# An antibody Fv against a DUF4326 domain-containing protein

The starting design is an antibody Fv that sits with both chains against a highly charged surface of a DUF4326 domain-containing protein from Alphaproteobacteria. All structures and binding effects described here are inferred by computation, not observed in experiments.

Target: MTPSPNTGLNDGVLEKPRRVQLSRRKGWRMPENTVSVARPNRFGNPYPIGREGPLERVASDAEGAVGFFRAMMGDPELRAEAGYPDLEIIARELRGKNLACWCRLGDWCHADVLLELANTPKGTPHEEC

Starting design: VH: EVQLVESGGGLIQPGGSLRLSCAASGLILKRVDMSWVRQAPGKGLEWVSVIFASGETLYADSVKGRFTISRDNSKNTLYLQMNSLRAEDTAVYYCARLAGERDSWGQGTLVTVSS VL: DIQMTQSPSSLSASVGDRVTITCQASQDISYALNWYQQKPGKAPKLLIYDADRLKTGVPSRFSGSGSGTDFTFTISSLQPEDIATYYCQQDYNYPYTFGQGTRLEIK

Structure prediction before any mutation:
């Protein structure tokens, strides 16, 4: 008789972590097993639309802002300069958790990059999409 | 090597204004988040304000509406404009980069608000 | 706001002793907990960040542990130069908040 593992995933062990849209609507509550990654949280995107990003470039839309975020996450020096948590911290704190941000669920959001980075297993097993 | 040097502290009467400066070297201020942290004499530490690399700002409730954090990127200098000063604002004010492995603090500058 | 409560407020120990200071957060802050040392007349110096990461250049006798709401700072063998006030600080959410401090003295 083996104990059943419970990882604390969304309402069940089979659901993947997902994006959640934050709301200011009266009565709205953060779902269980959910962490905000919206600014000014430590996991926010340091490169908002209209602000200077890497190489002194400015993102004109959400896709560009996410592109800057992805470039930072792929470059340890840019990540350290931004003061952004490293990949080990991202995994330790965000793995298996839903990630909440203000972005509409169908729009570009750095939360998708964080979901990818936090939940990618080492030595990828027999996973099929 | 990162160096942060605060200046502009002094004695001021309640209701007065004062501007603190923090000159930075070995660190490009426009690329990092910078904070002011204060410590009343014999007391603990209190975060006051942050300016993000993006230029966005946040303030502790105790200073909101009275203090303004800013920077001059051409001079690589951080500022704290303090208006409507009160006795409870008496403290050593530190500029700091609160950034884990890259954490850095200045030596502090004393502000005394006394009638 | 997230309140940080340190214990004890002060303590006295002998050189070579193991010293333990605790910090409790008013809510779950994951691993977002830092430990600072402050000597009289000096700026705070970061020793431990992200609960258990030793900052480069900090002696290995200093360590941290914990997650969620309960955190521990340990000096494995107290040295004379460790006389200071120690603060925990959370960076989970703004406003960042500090514990009230623990004054450490040598007997």
């Amino acid at each position: 008789m083996t104990p059943s593992p419970n990882t604390g995933l969304n309402d069940g062990v089979l659901e993947k972590p997902r994006r959640v849209q934050l709301s200011r609507r009266k009565g709205w509550r953060m779902p269980e097993n959910t962490v905000s990654v919206a600014r000014p949280n430590r996991f926010g995107n340091p490169y908002p639309i209209g602000r200077e990003g890497p190489l002194e470039r400015v993102a004109s839309d959400a896709e560009g802002a996410v592109g800057f975020f992805r470039a930072m996450m792929g470059d340890p020096e840019l990540r350290a300069e931004a003061g952004y948590p490293d990949l080990e911290i991202i995994a330790r704190e965000l793995r298996g958790k839903n990630l909440a941000c203000w972005c509409r669920l169908g729009d570009w959001c750095h939360a998708d990059v964080l979901l990818e980075l936090a939940n990618t297993p080492k030595g990828t097993p027999h996973e099929e999409c | 090597e990162v160096q942060l040097v605060e200046s502009g502290g002094g004695l001021i009467q309640p209701g007065g204004s004062l501007r603190l400066s923090c000159a930075a070297s070995g660190l490009i201020l426009k690329r990092v988040d910078m904070s002011w942290v204060r410590q009343a004499p014999g007391k603990g530490l209190e975060w006051v304000s942050v300016i993000f690399a993006s230029g966005e700002t946040l303030y502790a409730d105790s200073v909101k509406g009275r203090f303004t954090i800013s920077r001059d990127n051409s001079k690589n200098t951080l500022y704290l404009q303090m208006n409507s000063l009160r006795a409870e604002d008496t403290a050593v004010y530190y500029c700091a980069r609160l950034a884990g492995e890259r954490d850095s603090w200045g030596q502090g500058t004393l502000v005394t608000v006394s009638s | 706001d997230i309140q940080m409560t340190q214990s004890p407020s002060s303590l006295s120990a002998s050189v070579g002793d193991r010293v333990t200071i605790t910090c409790q957060a008013s809510q779950d802050i994951s691993y977002a907990l830092n430990w600072y040392q402050q000597k009289p007349g000096k700026a705070p110096k970061l020793l431990i960040y992200d609960a258990d990461r030793l900052k480069t250049g900090v002696p290995s006798r200093f360590s941290g542990s914990g997650s969620g709401t309960d955190f521990t700072f340990t000096i494995s063998s107290l040295q004379p130069e460790d006389i200071a006030t120690y603060y925990c600080q959370q960076d989970y959410n703004y406003p960042y908040t500090f514990g009230q401090g623990t004054r450490l003295e040598i007997k």

Residues are numbered sequentially along each chain, without an antibody numbering scheme. VH Phe52, Ser54, Glu56 and Leu58, with VL Tyr94, lie against the target loop region carrying Arg39, Pro40, Pro48 and Arg51. VH Lys30 and Arg31 form salt bridges with target Glu56 and Glu81, respectively. VL covers the mostly helical stretch from target Asp86 to Glu93 and also reaches target Arg42.

Each candidate makes one swap in the parent sequence, meaning the best design so far, and is compared with it.

## CDR-L1 and the target helix

VL Y31S is predicted to weaken binding greatly. In the parent sequence, the tyrosine rests against target Arg92 and Glu93, whose long side chains offer a surface for a ring to lie on. With serine, the Fv cannot be placed reliably on the target, perhaps in part because so small a residue leaves that surface uncovered. Tyrosine stays.

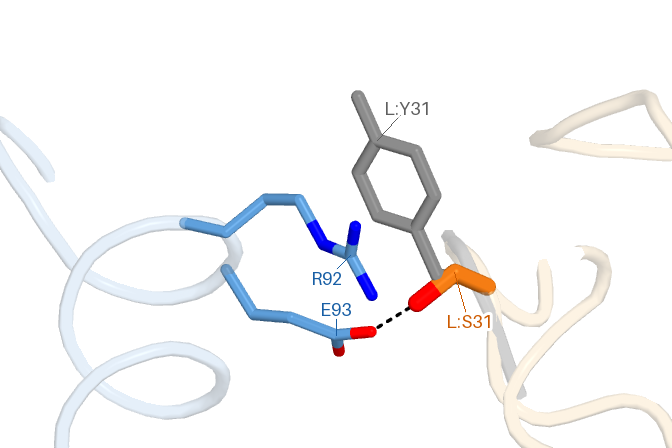
VL Y31S beside target Arg92 and Glu93, with the old side chain in gray, the new one in orange and target residues in blue. Dashes in these pictures mark polar contacts in a single prediction; some don't hold up in repeat predictions, and the text doesn't count them.

The VL Y31F candidate is also expected to be a much weaker binder. Phenylalanine keeps the ring that meets target Arg92 and Glu93 and lacks only the hydroxyl, yet no dependable binding mode emerges. A polar group on the ring seems to matter, although the tyrosine's contacts show no hydrogen bond that would explain why. The swap is dropped.

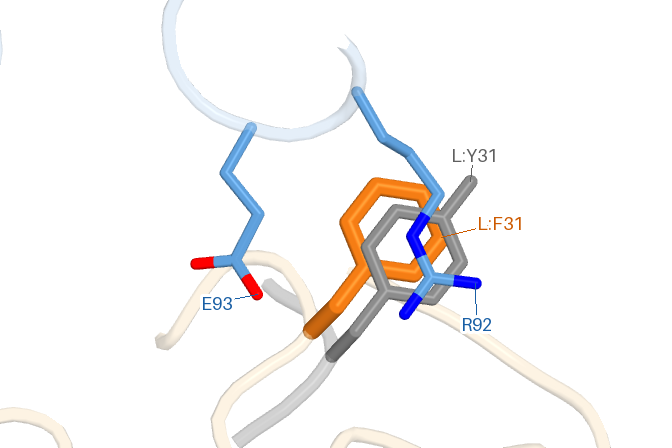
VL Y31F with target Arg92 and Glu93.

## CDR-H2 and the arginine-bearing loop

With VH F52R, predicted binding is sharply reduced. The phenylalanine lies against target Pro40, a common pairing of an aromatic face with a proline ring. The arginine candidate's placement is too uncertain to read contacts from, but it plausibly suffers both from losing the ring and from bringing positive charge near target Arg39. Phenylalanine is retained.

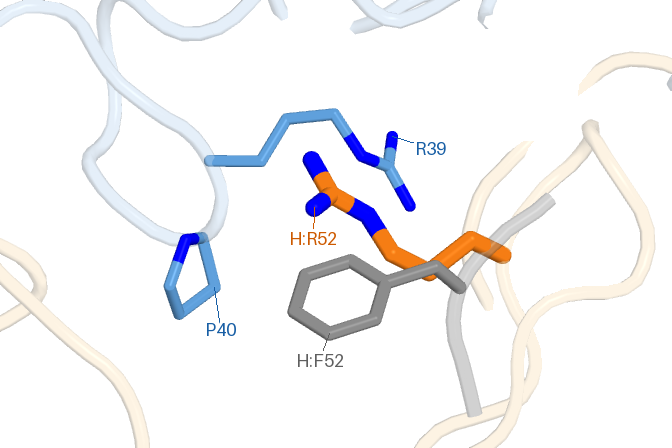
VH F52R with target Arg39 and Pro40.

VH S54D is predicted to strengthen binding. Serine simply rests against target Pro48 and Arg51. Aspartate keeps the proline contact, forms salt bridges with target Arg39 and Arg51, and adds a backbone hydrogen bond to the latter. A carboxylate between two arginines is the likely source of the gain.

The surroundings adjust too. VH Phe52 now meets target Arg39, VH Arg102 meets target Ala80, and VL Ser30 meets target Glu93. Meanwhile, VH Leu58 leaves target Pro40, and VH Arg97 loses its hydrogen bond to the backbone of target Ala80. This candidate becomes the parent sequence.

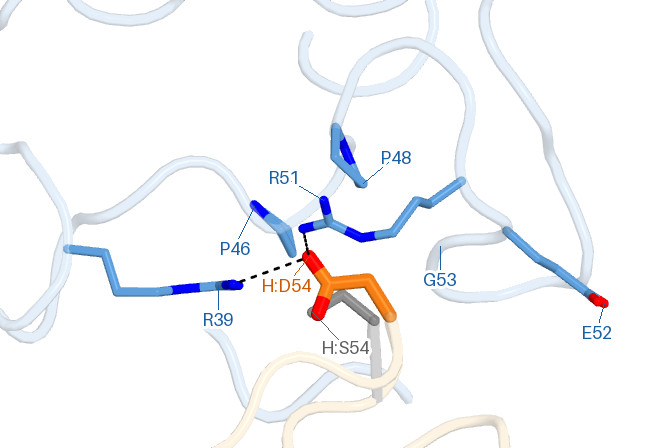
VH S54D among target Arg39, Pro48, Arg51 and neighbouring loop residues.

## The VL face, from target Arg42 to the helix

The VL D91T candidate is expected to be a stronger binder. Both aspartate and threonine only graze target Arg42, so the direct contacts do not explain the gain. Elsewhere, VH Arg31 picks up a salt bridge with target Glu56. That may contribute, as may removing a charge with no firm partner on the target. The swap is carried forward alongside VH S54D.

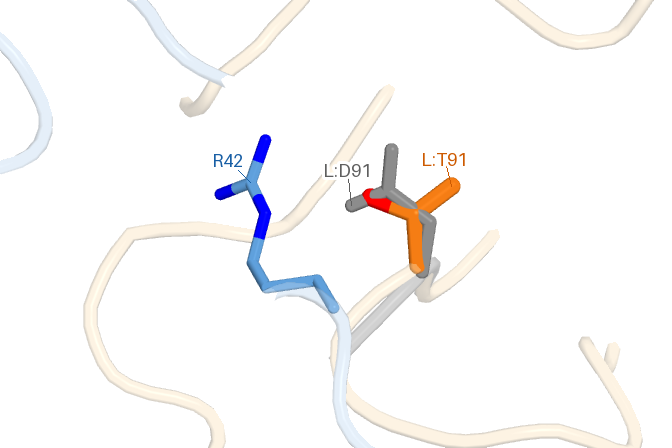
VL D91T beside target Arg42.

Predicted binding is reduced by VL R53S. The arginine bridges to target Asp86 and Glu88 and leans on target Ile89, whereas serine makes no lasting contact. VL Tyr94 gains a contact with target Pro40, but the bridge from VH Arg31 to target Glu56 is lost. The arginine's reach toward the acidic pair apparently outweighs any repulsion from nearby target Arg92, and it is kept.

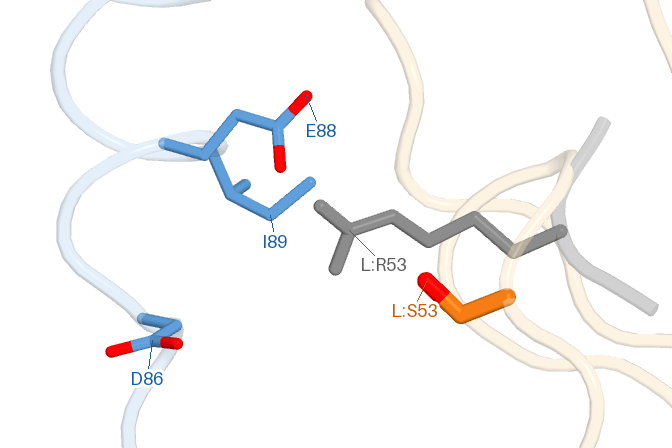
VL R53S with target Asp86, Glu88 and Ile89.

With VL Y31H, predicted binding is essentially unchanged. Histidine still lies against target Arg92, though it gives up the tyrosine's contact with target Glu93. Taken with the serine and phenylalanine results, this suggests that the position needs a ring and polar character together. With no clear gain, the parent sequence keeps tyrosine.

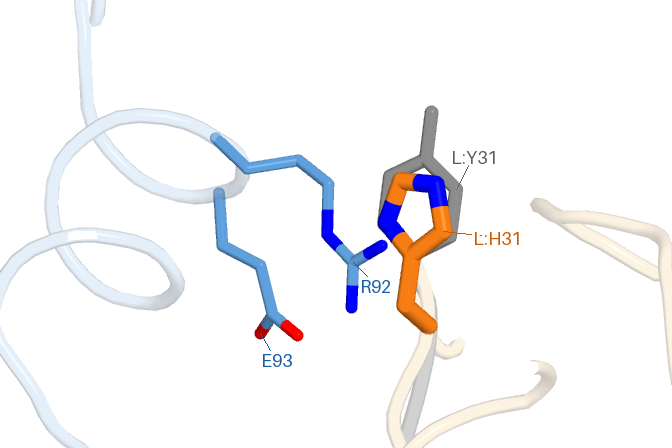
VL Y31H with target Arg92 and Glu93.

## The tip of CDR-H2

VH D54I is predicted to weaken binding severely. The aspartate pairs with target Arg39 and Arg51 and touches target Pro48, while the isoleucine candidate finds no well-defined position on the target. A branched hydrocarbon cannot form those salt bridges and probably fits poorly between charged groups. The swap is not adopted.

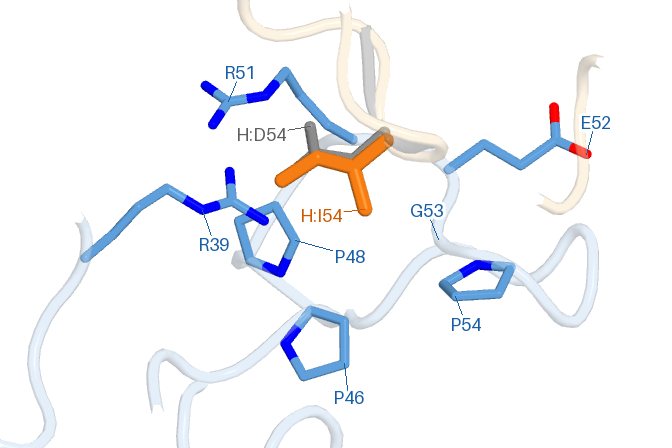
VH D54I, laid onto the parent sequence's pose, with target Arg39, Pro48, Arg51 and their neighbours.

The VH D54Y candidate is expected to be a weaker binder. Tyrosine lies against target Arg39 and Pro48 and makes a backbone hydrogen bond to target Arg51, but both of the aspartate's salt bridges disappear. Target Arg39 also loses its contact with VH Phe52 and its bridge to VH Glu56, and VH Ala53 parts from target Pro54, while VH Leu58 returns to target Pro40. Packing seems to be only a partial substitute for charge pairing here, so aspartate stays.

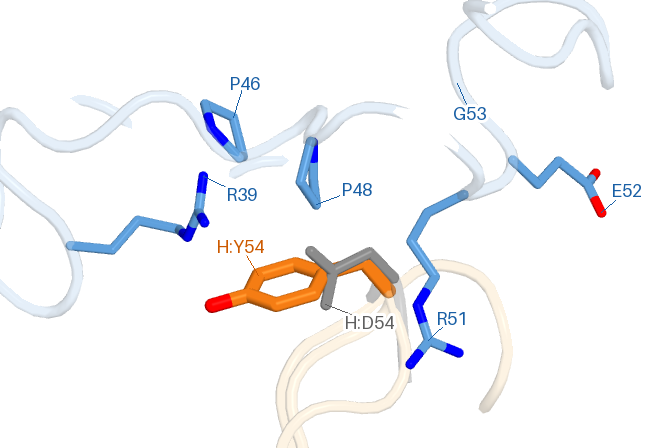
VH D54Y among target Arg39, Pro48, Arg51 and adjacent residues.

## CDR-L1 and CDR-L2 around target Arg42 and Glu93

Predicted binding is greatly reduced with VL S30K. Lysine touches target Glu93 just as serine does, without forming the salt bridge that their charges might suggest. The contacts leave this large loss unexplained, and the parent sequence keeps serine.

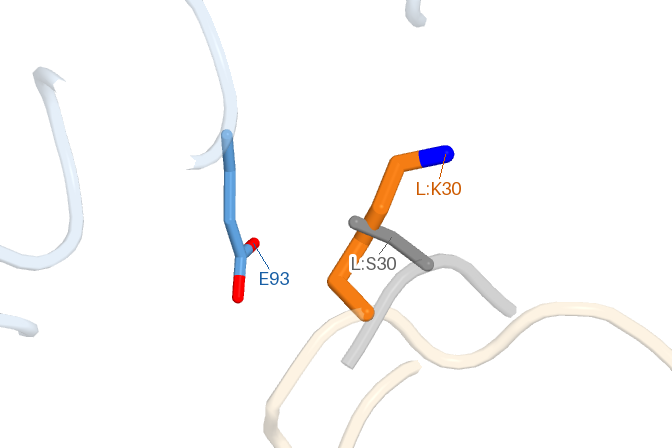
VL S30K beside target Glu93.

VL A32N is predicted to weaken binding by a wide margin. The alanine's methyl group sits against target Arg42, and with asparagine the complex has no trustworthy arrangement. The likeliest reading is that a larger, polar side chain crowds a snug site. Alanine remains.

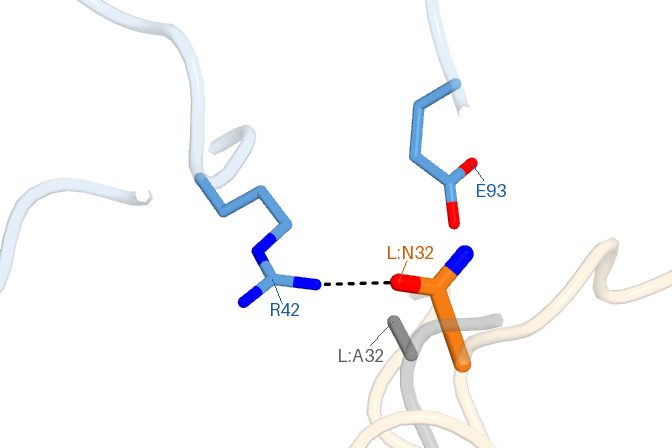
VL A32N with target Arg42 and Glu93.

The VL D50I candidate is expected to be a far weaker binder. Aspartate here forms a salt bridge with target Arg42, touches target Ile89 and makes a backbone hydrogen bond to target Arg92, though it sits near the like charge of target Glu93. Isoleucine would remove that repulsion, but the candidate cannot be positioned with any certainty. Losing the charge pair and changing the side chain's shape probably cost much more than is saved, and the swap is discarded.

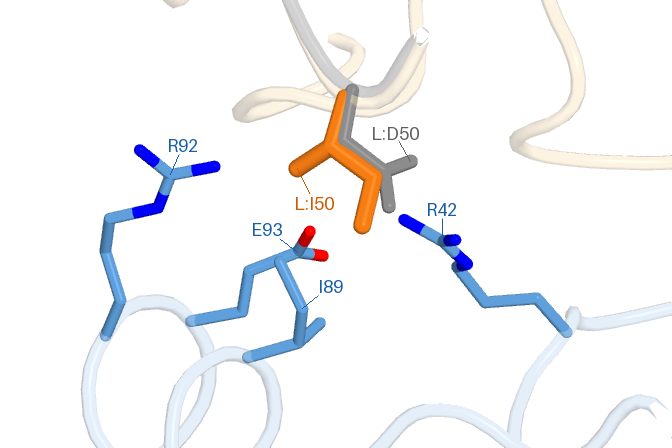
VL D50I, laid onto the parent sequence's pose, with target Arg42, Ile89, Arg92 and Glu93.

## The VH loops facing target Arg39 and Arg42

With VH F52Q, predicted binding is strongly reduced. In the current parent sequence, the phenylalanine lies against target Arg39, and glutamine leaves the binding mode unresolved. Since a neutral replacement fares poorly as well as arginine, charge repulsion cannot be the whole explanation at this position. The flat, nonpolar ring itself appears to matter, and it stays.

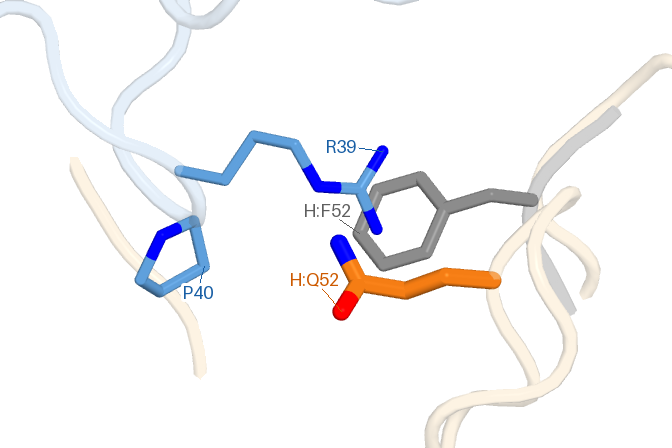
VH F52Q with target Arg39 and Pro40.

VH G100Y is predicted to strengthen binding. Glycine at this CDR-H3 position has no persistent contact with the target. Tyrosine reaches across to lie against target Arg42 and Gly83 and also hydrogen-bonds to that arginine. It appears to fill unused space with a side chain suited to both packing and polar contact. The swap joins the parent sequence.

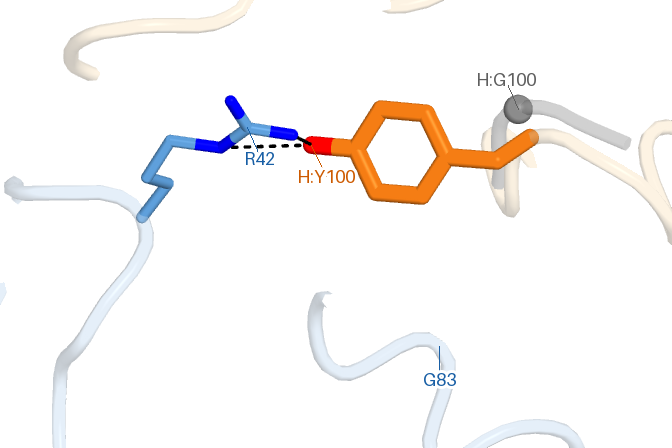
VH G100Y with target Arg42 and Gly83.

## CDR-L2 between target Arg42 and the helix

The VL D50E candidate is expected to be a much weaker binder. Glutamate reproduces the aspartate's contacts with target Arg42, Ile89 and Arg92, salt bridge included, and remains close to target Glu93. The differences lie nearby: VH Tyr100 and VL Ala32 both stop packing against target Arg42. VH Tyr100 gains a contact with target Pro85 and VH Lys30 a bridge to target Glu52, but these do not seem to compensate. The extra methylene may disturb the fit around target Arg42, and aspartate is kept.

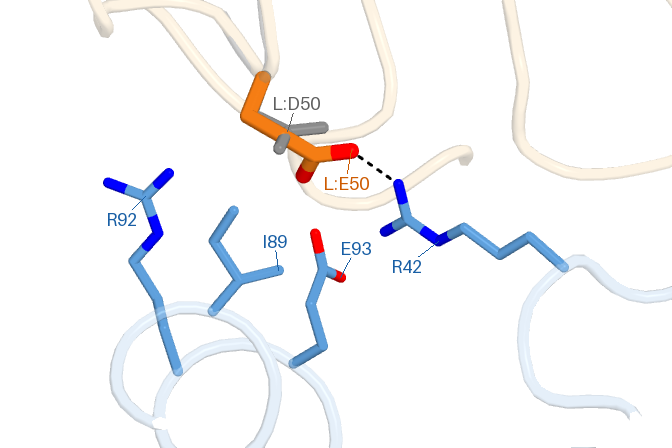
VL D50E with target Arg42, Ile89, Arg92 and Glu93.

## The whole interface

The best design combines VH S54D/G100Y with VL D91T. It is expected to be a much stronger binder than the starting design, and its interface is modelled with confidence.

Final design: VH: EVQLVESGGGLIQPGGSLRLSCAASGLILKRVDMSWVRQAPGKGLEWVSVIFADGETLYADSVKGRFTISRDNSKNTLYLQMNSLRAEDTAVYYCARLAYERDSWGQGTLVTVSS VL: DIQMTQSPSSLSASVGDRVTITCQASQDISYALNWYQQKPGKAPKLLIYDADRLKTGVPSRFSGSGSGTDFTFTISSLQPEDIATYYCQQTYNYPYTFGQGTRLEIK

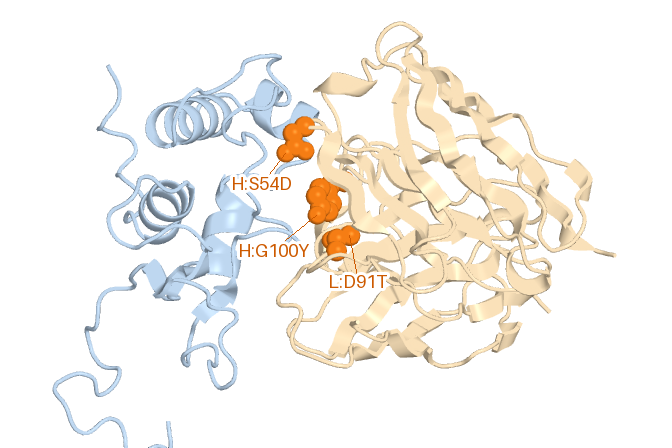
The final complex, with the target in pale blue, the binder in pale orange and side chains that differ from the start as orange spheres.

The predictions favor a binder that surrounds the target's arginines with acidic and aromatic side chains. In CDR-H2, VH Asp54 pairs with target Arg39 and Arg51, while VH Phe52 and Glu56 also engage target Arg39. Around target Arg42, the preferred set is a short acid at VL 50, a small side chain at VL 32 and tyrosine at VH 100, with threonine favored over aspartate at VL 91.

Along the helix, the predictions favor a polar ring, tyrosine or histidine, at VL 31 against target Arg92, and a long basic side chain at VL 53 for target Asp86 and Glu88. Further modelled salt bridges join VL Asp52 to target Arg92, and VH Lys30, Arg31 and Arg102 to target acids, though no swap tests them.

The changes to avoid, on these predictions, are removing the ring at VH 52, putting bulky uncharged residues at VH 54, stripping VL 31 of its ring or its polarity, shortening VL 53 to serine and placing lysine at VL 30. The VL side of target Arg42 looks especially sensitive to fit: asparagine at VL 32, or isoleucine or even glutamate at VL 50, greatly reduces predicted binding.